# Engineering a nanobody against a putative pterin-4-alpha-carbinolamine dehydratase

The nanobody covers a patch of this putative pterin-4-alpha-carbinolamine dehydratase where the edge of a strand and the loop that follows it lie beside a largely nonpolar helical surface and the C-terminus. The patch offers backbone groups for hydrogen bonding, hydrophobic side chains and several charges. All structures here are computed, and every effect on binding is a judgment drawn from the predicted interface, not a measurement.

Target sequence: MPRLSEAEIAEQLAQRPDWSLENNEIVRTFRLANFPAAIAFVTHVAFLAEAAGHHPDIDIRYNRVRLALTTHDAGGLTEKDFALAAAIDEIMG

Starting nanobody: QVQLQESGGGLVQAGGSLRLSCAASGRTSSILAMGWFRQAPGKEREFVAAITFSYGAIYDADSVKGRFAISRDNAKNTVYLQMNSLKPEDTAVYYCAAATGKGPYNDAGRYDYWGQGTQVTVSS

This is the structural model for those sequences.
């Protein structure tokens, strides 16, 4: 999967304003209702990630979940990162 | 098909606290998120906070972050706005809103149903 250009990344991020670019990763922090809801959300993300064959870094602090996506094999961001980000956003509606 | 009833508004001194409630009734199974907006005299309606019905994802405006907390009673179609450390600039009519479509939930245009509003007045 080819690495996206800066212009392509900017176009993708414009469509996903809750995600931000940080050091060759796209990142979003979710705040959930409580800790069990955060764990359930992460479990849902895990199923999406496994089905896609592409996995985020996940950091859980109480009701806050930070997800970070990048494509290590490409040395940057690819369409896989944004496709999974979009699928994750769909969980929330 | 969805009715929203706000309660809990009133007069409070600066530094005080107030808790708003919004109960949804009618065809509530279609609701994906509920939120709070406010409108001060002579100003545009502004986003305050929202919570989703799936995993309780929380959104809040920078102006209220750390002072206001939105929550939801999972057993009821009721959301709450706990307002702490109130300031005179928080004085406004607070509106509850419900969205049946997907976000962004900080955008008033995404909300299909609105309450009639409850007045919050913060005196100095």
């Amino acid at each position: 999967m080819p690495r996206l250009s800066e212009a392509e990344i900017a176009e993708q991020l414009a469509q996903r304003p809750d995600w931000s670019l940080e050091n060759n990763e796209i990142v979003r922090t979710f705040r959930l209702a409580n800790f069990p809801a955060a764990i359930a959300f992460v479990t849902h993300v895990a199923f999406l990630a496994e089905a896609a064959g592409h996995h985020p870094d996940i950091d859980i602090r109480y009701n806050r979940v930070r997800l970070a996506l990048t494509t290590h094999d490409a040395g940057g961001l690819t369409e896989k990162d944004f496709a999974l980000a979009a699928a994750i956003d769909e969980i929330m509606g | 098909q969805v009715q929203l009833q706000e309660s809990g508004g009133g007069l409070v001194q600066a530094g005080g606290s107030l808790r708003l409630s919004c109960a949804a009734s009618g065809r509530t199974s279609s609701i994906l998120a509920m939120g709070w907006f406010r409108q001060a005299p002579g100003k545009e309606r502004e986003f305050v906070a929202a919570i989703t019905f799936s995993y309780g994802a929380i959104y809040d405006a920078d102006s209220v972050k750390g002072r206001f907390a939105i929550s939801r009673d999972n057993a009821k179609n009721t959301v709450y706005l706990q307002m702490n450390s109130l300031k005179p600039e928080d004085t406004a009519v607070y509106y509850c809103a419900a969205a049946t479509g997907k976000g962004p939930y900080n955008d008033a245009g995404r909300y299909d149903y609105w309450g009639q509003g409850t007045q919050v007045t913060v005196s100095s």

The starting binder engages mainly through its second complementarity-determining region, CDR2. Its Tyr55, Gly56 and Ile58 pair with the target's backbone, and its Ala57 rests on target Met92. From the framework, Asp60 forms a salt bridge with target Arg31, while Lys102 of CDR3 forms another with target Glu90. Every replacement is in the binder, and each mutant is compared with its parent, the best design so far.

## 1. Tyr55→Pro

In silico, the affinity of the Tyr55→Pro mutant declines relative to the parent. The tyrosine lies against target Ala40, Phe41 and Ile91, hydrogen-bonds to His44 and pairs its backbone with that of Ala33. Proline has no aromatic ring, hydroxyl or backbone NH, which may account for the decline, although the mutant cannot be placed reliably on the target.

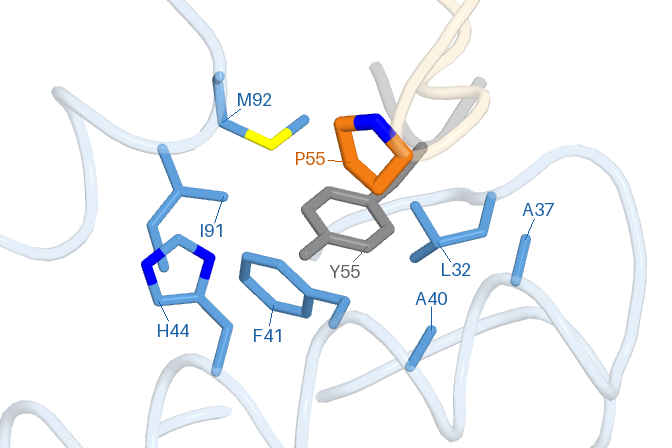
Tyr55→Pro near target Phe41, His44 and Ile91, with the old side chain gray, the new one orange and target residues blue. Dashes in these pictures mark polar contacts in a single prediction; only those that persist from model to model count as bonds in the text.

## 2. Ile58→Tyr

The binder with Ile58→Tyr is a stronger predicted hit than the parent. Isoleucine lies against target Arg31 and pairs with its backbone. Tyrosine keeps both interactions, adds a further hydrogen bond with Arg31, reaches target Leu32 and hydrogen-bonds to Asn63. A long ring with a polar tip appears to suit this mixed surface, and the mutant becomes the parent.

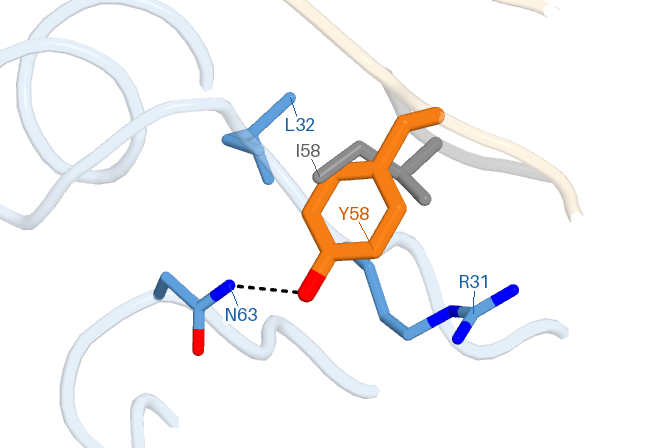
Ile58→Tyr beside target Arg31, Leu32 and Asn63.

## 3. Asn106→Asp

The computed affinity of the Asn106→Asp mutant appears lower than the parent's. This CDR3 asparagine has no lasting contact with the target, and the aspartate mutant has no dependable binding geometry. The replacement adds a negative charge with little change in shape, but the contacts do not explain the loss.

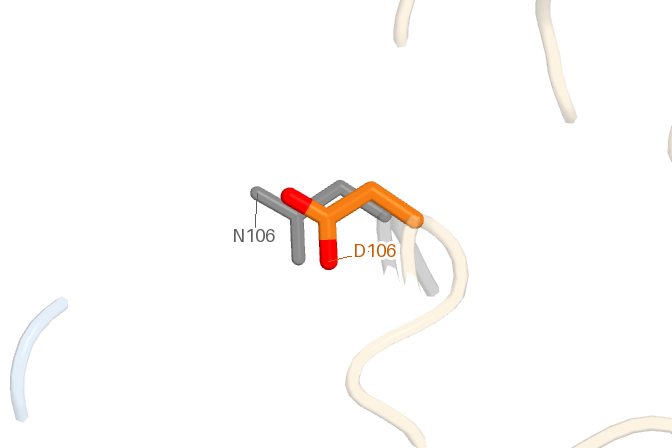
Asn106→Asp, with no target residue near enough to draw.

## 4. Tyr55→Met

Modelled affinity falls far below the parent's with Tyr55→Met. In this parent the ring touches target Met92 as well as Ala40, Phe41 and Ile91. Methionine is hydrophobic, but it is flexible and lacks the hydroxyl available to target His44. The mutant's placement is uncertain, yet the result suggests that hydrophobicity alone is insufficient here.

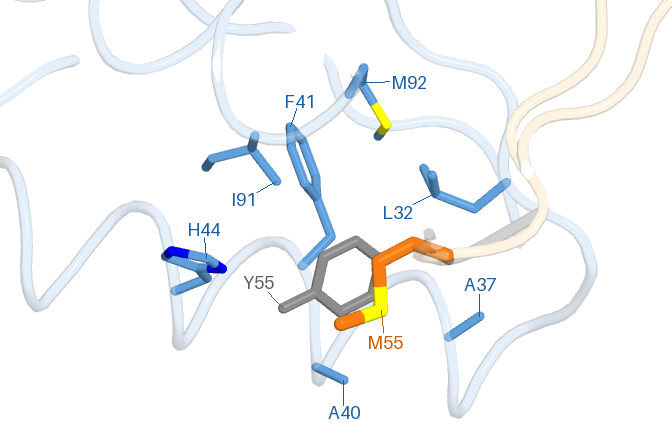
Tyr55→Met, overlaid on the parent's pose, near target Phe41, His44 and Met92.

## 5. Thr52→Gln, Ala57→Gly and Lys102→Arg

The binder carrying Thr52→Gln, Ala57→Gly and Lys102→Arg is predicted to be a weaker hit than the parent. Gln52 packs against target Met92 and hydrogen-bonds to its backbone, where threonine only grazes it. Gly57, however, lacks the methyl group that rests on Met92, and Arg102 stays against target Glu90 without the lysine's salt bridge or its contact with Gly93.

Elsewhere, binder Tyr55 loses contact with target Met92, and binder Tyr58 loses a hydrogen bond to target Arg31. The losses plausibly outweigh the gain, but no single replacement can be blamed.

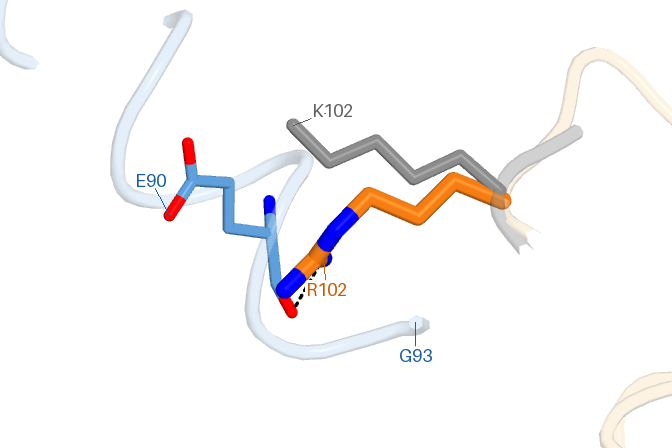
Lys102→Arg beside target Glu90 and Gly93.

## 6. Leu32→Ser

With Leu32→Ser, predicted affinity seems about the same as the parent's. The binder's Leu32, in CDR1, only brushes target Gly93, and serine makes no persistent contact. Binder Tyr55 also loses its contact with target Met92, so neither interaction appears to contribute much. The parent is retained.

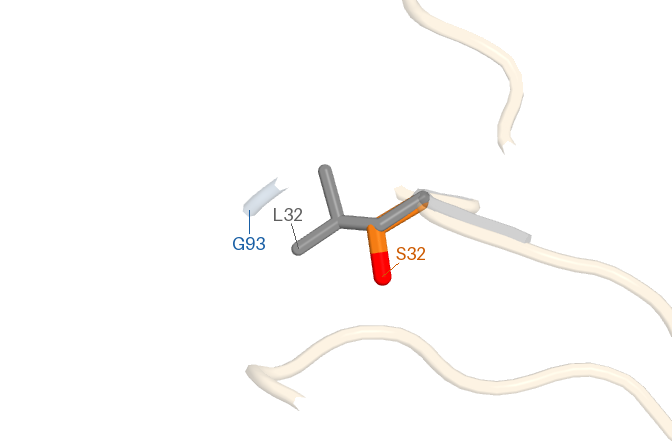
Binder Leu32→Ser near target Gly93.

## 7. Tyr55→Ile

In silico, Tyr55→Ile lowers affinity sharply relative to the parent, and no trustworthy pose emerges. Isoleucine is shorter than tyrosine and branches close to the backbone. It probably cannot cover target Ala40, Phe41, Ile91 and Met92 as the ring does, and its side chain cannot hydrogen-bond to His44.

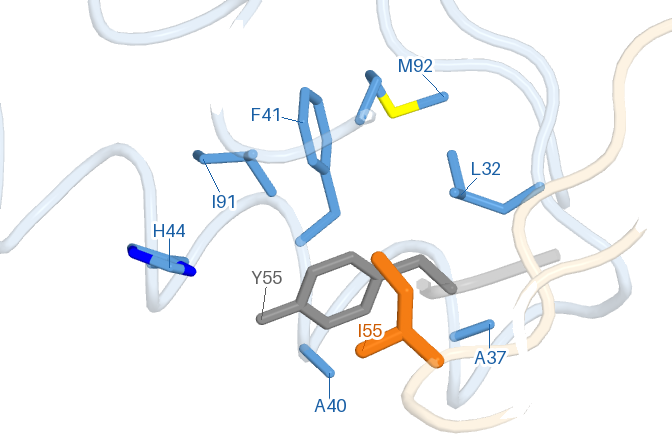
Tyr55→Ile near target Ala40, Phe41, His44 and Ile91.

## 8. Tyr58→Asp

The Tyr58→Asp binder is a weaker computed hit than the parent. An acid might seem a natural partner for target Arg31, but the mutant yields no reliable pose to support such a pairing. Aspartate is probably too short and polar to reproduce the ring's packing on target Arg31 and Leu32 or its reach to Asn63.

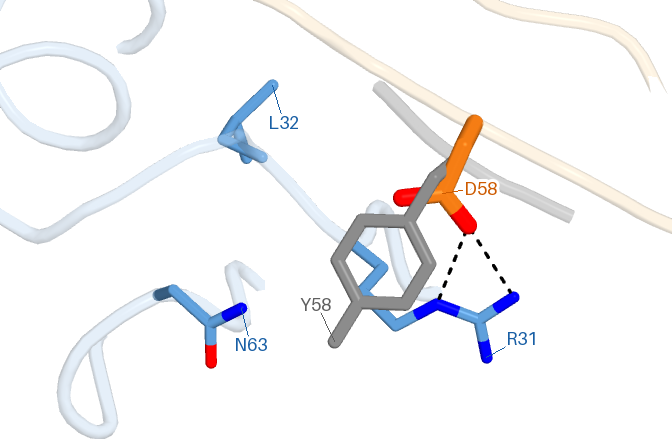
Tyr58→Asp beside target Arg31, Leu32 and Asn63.

## 9. Tyr58→Val, Tyr59→Phe and Gly103→Asp

With Tyr58→Val, Tyr59→Phe and Gly103→Asp together, expected affinity is lower than the parent's. Valine cannot hydrogen-bond to target Asn63, and phenylalanine lacks the hydroxyl that presumably links Tyr59 to target Arg28. Aspartate adds bulk and charge where glycine lightly touches target Gly93. Any of these could matter, and the mutant's own contacts remain unresolved.

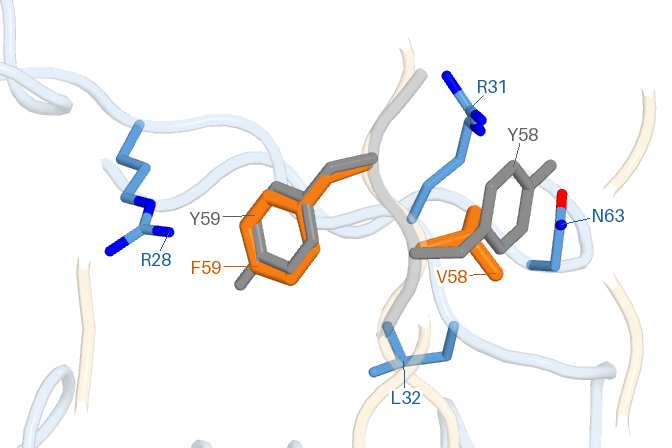
Tyr58→Val and Tyr59→Phe near target Arg28, Arg31, Leu32 and Asn63.

## 10. Tyr105→Arg

Modelled affinity improves greatly over the parent with Tyr105→Arg. This CDR3 tyrosine only skims target Met92 and Gly93, whereas arginine forms a salt bridge with target Asp18. The new charge also lies near the similarly charged target Arg28, and binder Tyr55 loses its contact with Met92. The ion pair appears to outweigh any such costs, and this mutant becomes the parent.

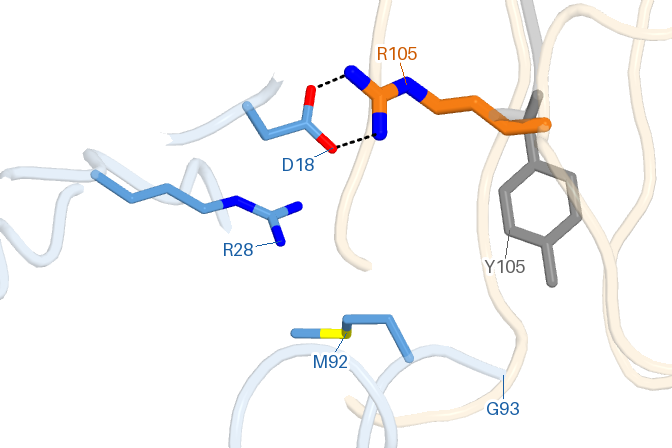
Tyr105→Arg with target Asp18, Arg28, Met92 and Gly93.

## 11. Tyr58→Leu

The binder with Tyr58→Leu is a weaker predicted hit than the parent. Leucine preserves the backbone pairing with target Arg31 and the packing against Arg31 and Leu32. It loses the additional hydrogen bond to Arg31 and the one to Asn63. Because the packing survives, this comparison suggests that polar interactions supply part of tyrosine's advantage.

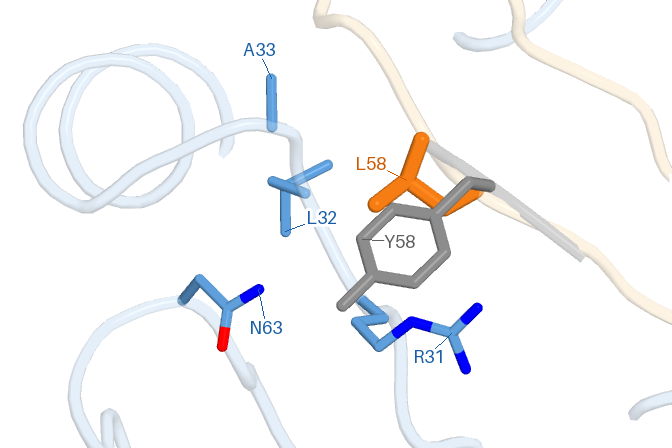
Tyr58→Leu beside target Arg31, Leu32, Ala33 and Asn63.

## 12. Tyr55→Asp

The computed affinity of the Tyr55→Asp mutant appears far lower than the parent's. The parent's ring lies against target Leu32, Ala40, Phe41, His44 and Ile91. Aspartate would cover less of this mostly nonpolar surface, and burying its charge would mean stripping away tightly held water. This remains an inference, since the mutant has no well-defined pose.

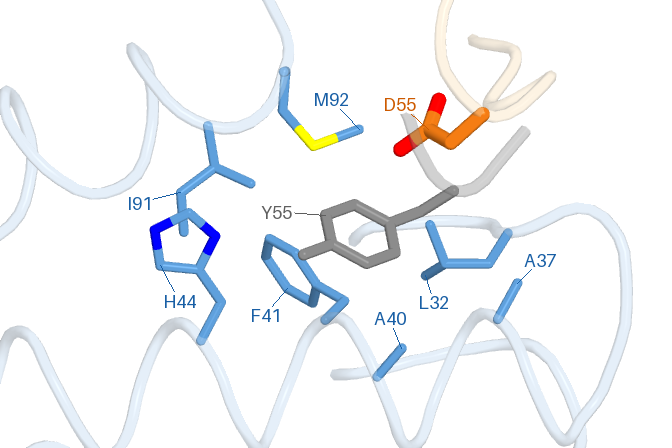
Tyr55→Asp near target Leu32, Phe41, His44 and Ile91.

## 13. Tyr55→Pro, Gly56→Ser and Tyr58→Pro

Combining Tyr55→Pro, Gly56→Ser and Tyr58→Pro gives a far weaker predicted hit than the parent, with no dependable placement. In the parent, positions 55 and 56 pair with the backbone of target Ala33, and position 58 with that of Arg31. The prolines remove both rings and their backbone NH groups, while serine allows fewer conformations than glycine. Packing and backbone pairing probably suffer together.

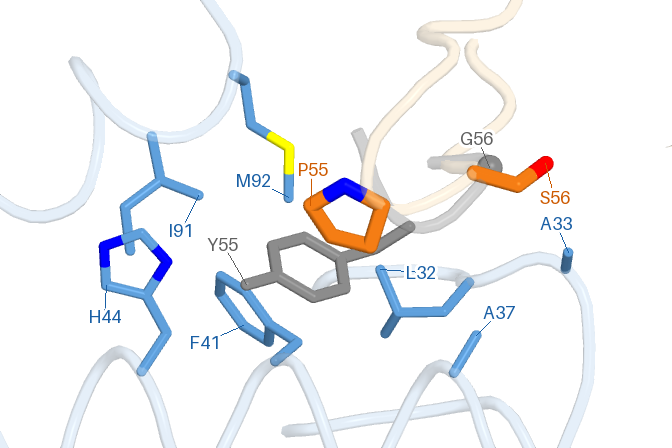
Tyr55→Pro and Gly56→Ser, overlaid on the parent's pose, near target Ala33, Phe41 and His44.

## 14. Tyr55→Trp, Gly56→Tyr and Tyr58→Asp

For the mutant with Tyr55→Trp, Gly56→Tyr and Tyr58→Asp, expected affinity is far below the parent's. Tryptophan is aromatic but may fit poorly beside target His44, and a tyrosine at position 56 may disturb the pairing with target Ala33. Tyr58→Asp is already unfavorable alone in an earlier parent. With the replacements combined and the pose uncertain, tryptophan cannot be judged separately.

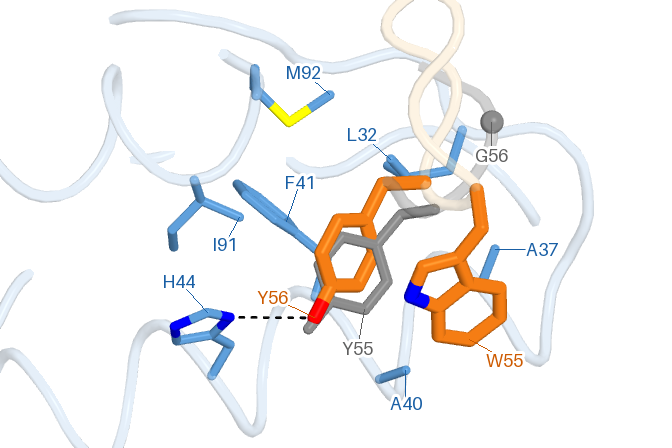
Tyr55→Trp and Gly56→Tyr near target Leu32, Phe41, His44 and Met92.

## 15. Thr52→Ile, Ser54→Leu and Lys102→Arg

In silico, Thr52→Ile, Ser54→Leu and Lys102→Arg together improve affinity over the parent. Ile52 rests on target Met92, as threonine does in this parent, but offers a wholly nonpolar side chain. Leu54 gives up serine's hydrogen bond to the backbone of target Ile91 and only brushes Ile91 and Met92. Arg102 keeps the salt bridge to target Glu90 and the contact with Gly93, and adds a hydrogen bond to the Glu90 backbone.

Lys102→Arg also occurs in mutant 5, where it forms no salt bridge, so its contacts seem to depend on context. The credit belongs to the combination, and all three replacements are carried forward.

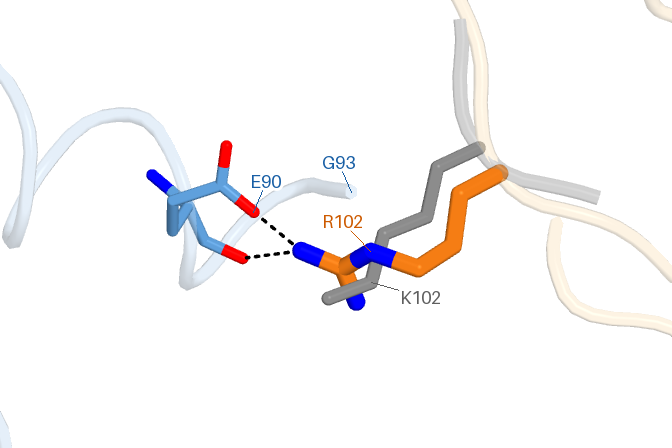
Lys102→Arg with target Glu90 and Gly93.

## 16. Gly109→Glu

The binder with Gly109→Glu is predicted to be a hit comparable to the parent. Neither residue at this CDR3 position holds a contact with the target, which probably explains why the added size and charge are tolerated. The parent is retained.

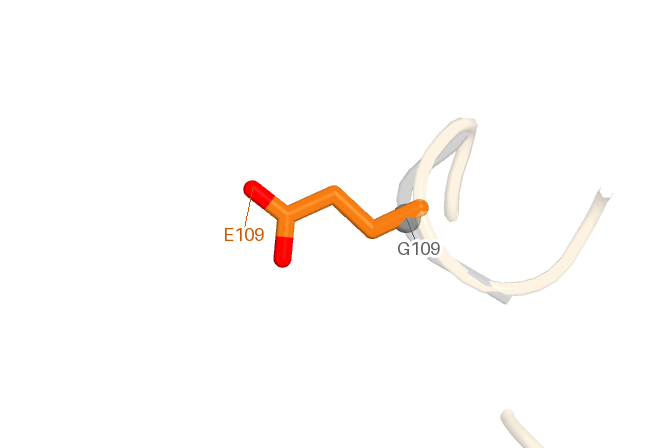
Gly109→Glu, with no target residue near enough to draw.

## The resulting design

The best design is mutant 15, which differs from the start by Thr52→Ile, Ser54→Leu, Ile58→Tyr, Lys102→Arg and Tyr105→Arg. It is predicted to bind far better than the starting nanobody, and its interface is modelled with confidence.

Final sequence: QVQLQESGGGLVQAGGSLRLSCAASGRTSSILAMGWFRQAPGKEREFVAAIIFLYGAYYDADSVKGRFAISRDNAKNTVYLQMNSLKPEDTAVYYCAAATGRGPRNDAGRYDYWGQGTQVTVSS

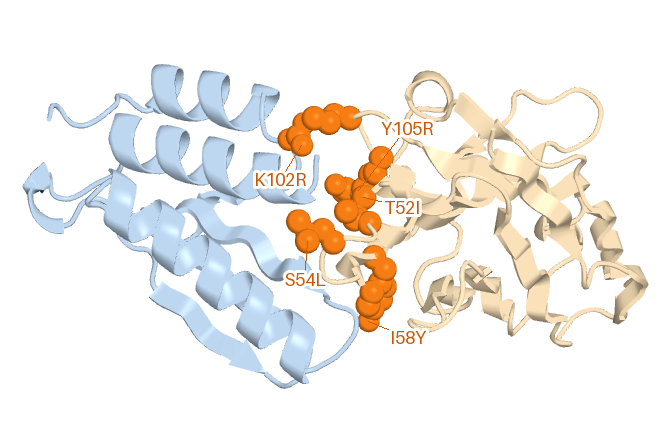
The whole final complex, with the target pale blue, the binder pale orange and the side chains that differ from the start as orange spheres.

## What this target wants from a binder

The predictions favor a CDR2 whose backbone pairs with target Arg31 and Ala33 through binder positions 55, 56 and 58. Tyrosine is preferred at 55, where it covers the nonpolar helical surface and hydrogen-bonds to target His44, and at 58, where it lies on target Arg31 and Leu32 and reaches Asn63. The best design also sets nonpolar Ile52 and Ala57 against target Met92 and keeps Gly56 and Tyr59, although none of these is tested alone.

Around this core, the predictions favor complementary charges. The clearest case is binder Arg105 opposite target Asp18, accompanied by binder Arg102 at target Glu90 and binder Asp60 at target Arg31. Binder positions 32 and 109 tolerate the replacements tried, whereas aspartate at 106 is disfavored for reasons the contacts do not reveal. The main changes to avoid, on these predictions, are aliphatic or acidic replacements for Tyr55 or Tyr58, and proline in the segment that pairs with the target's backbone.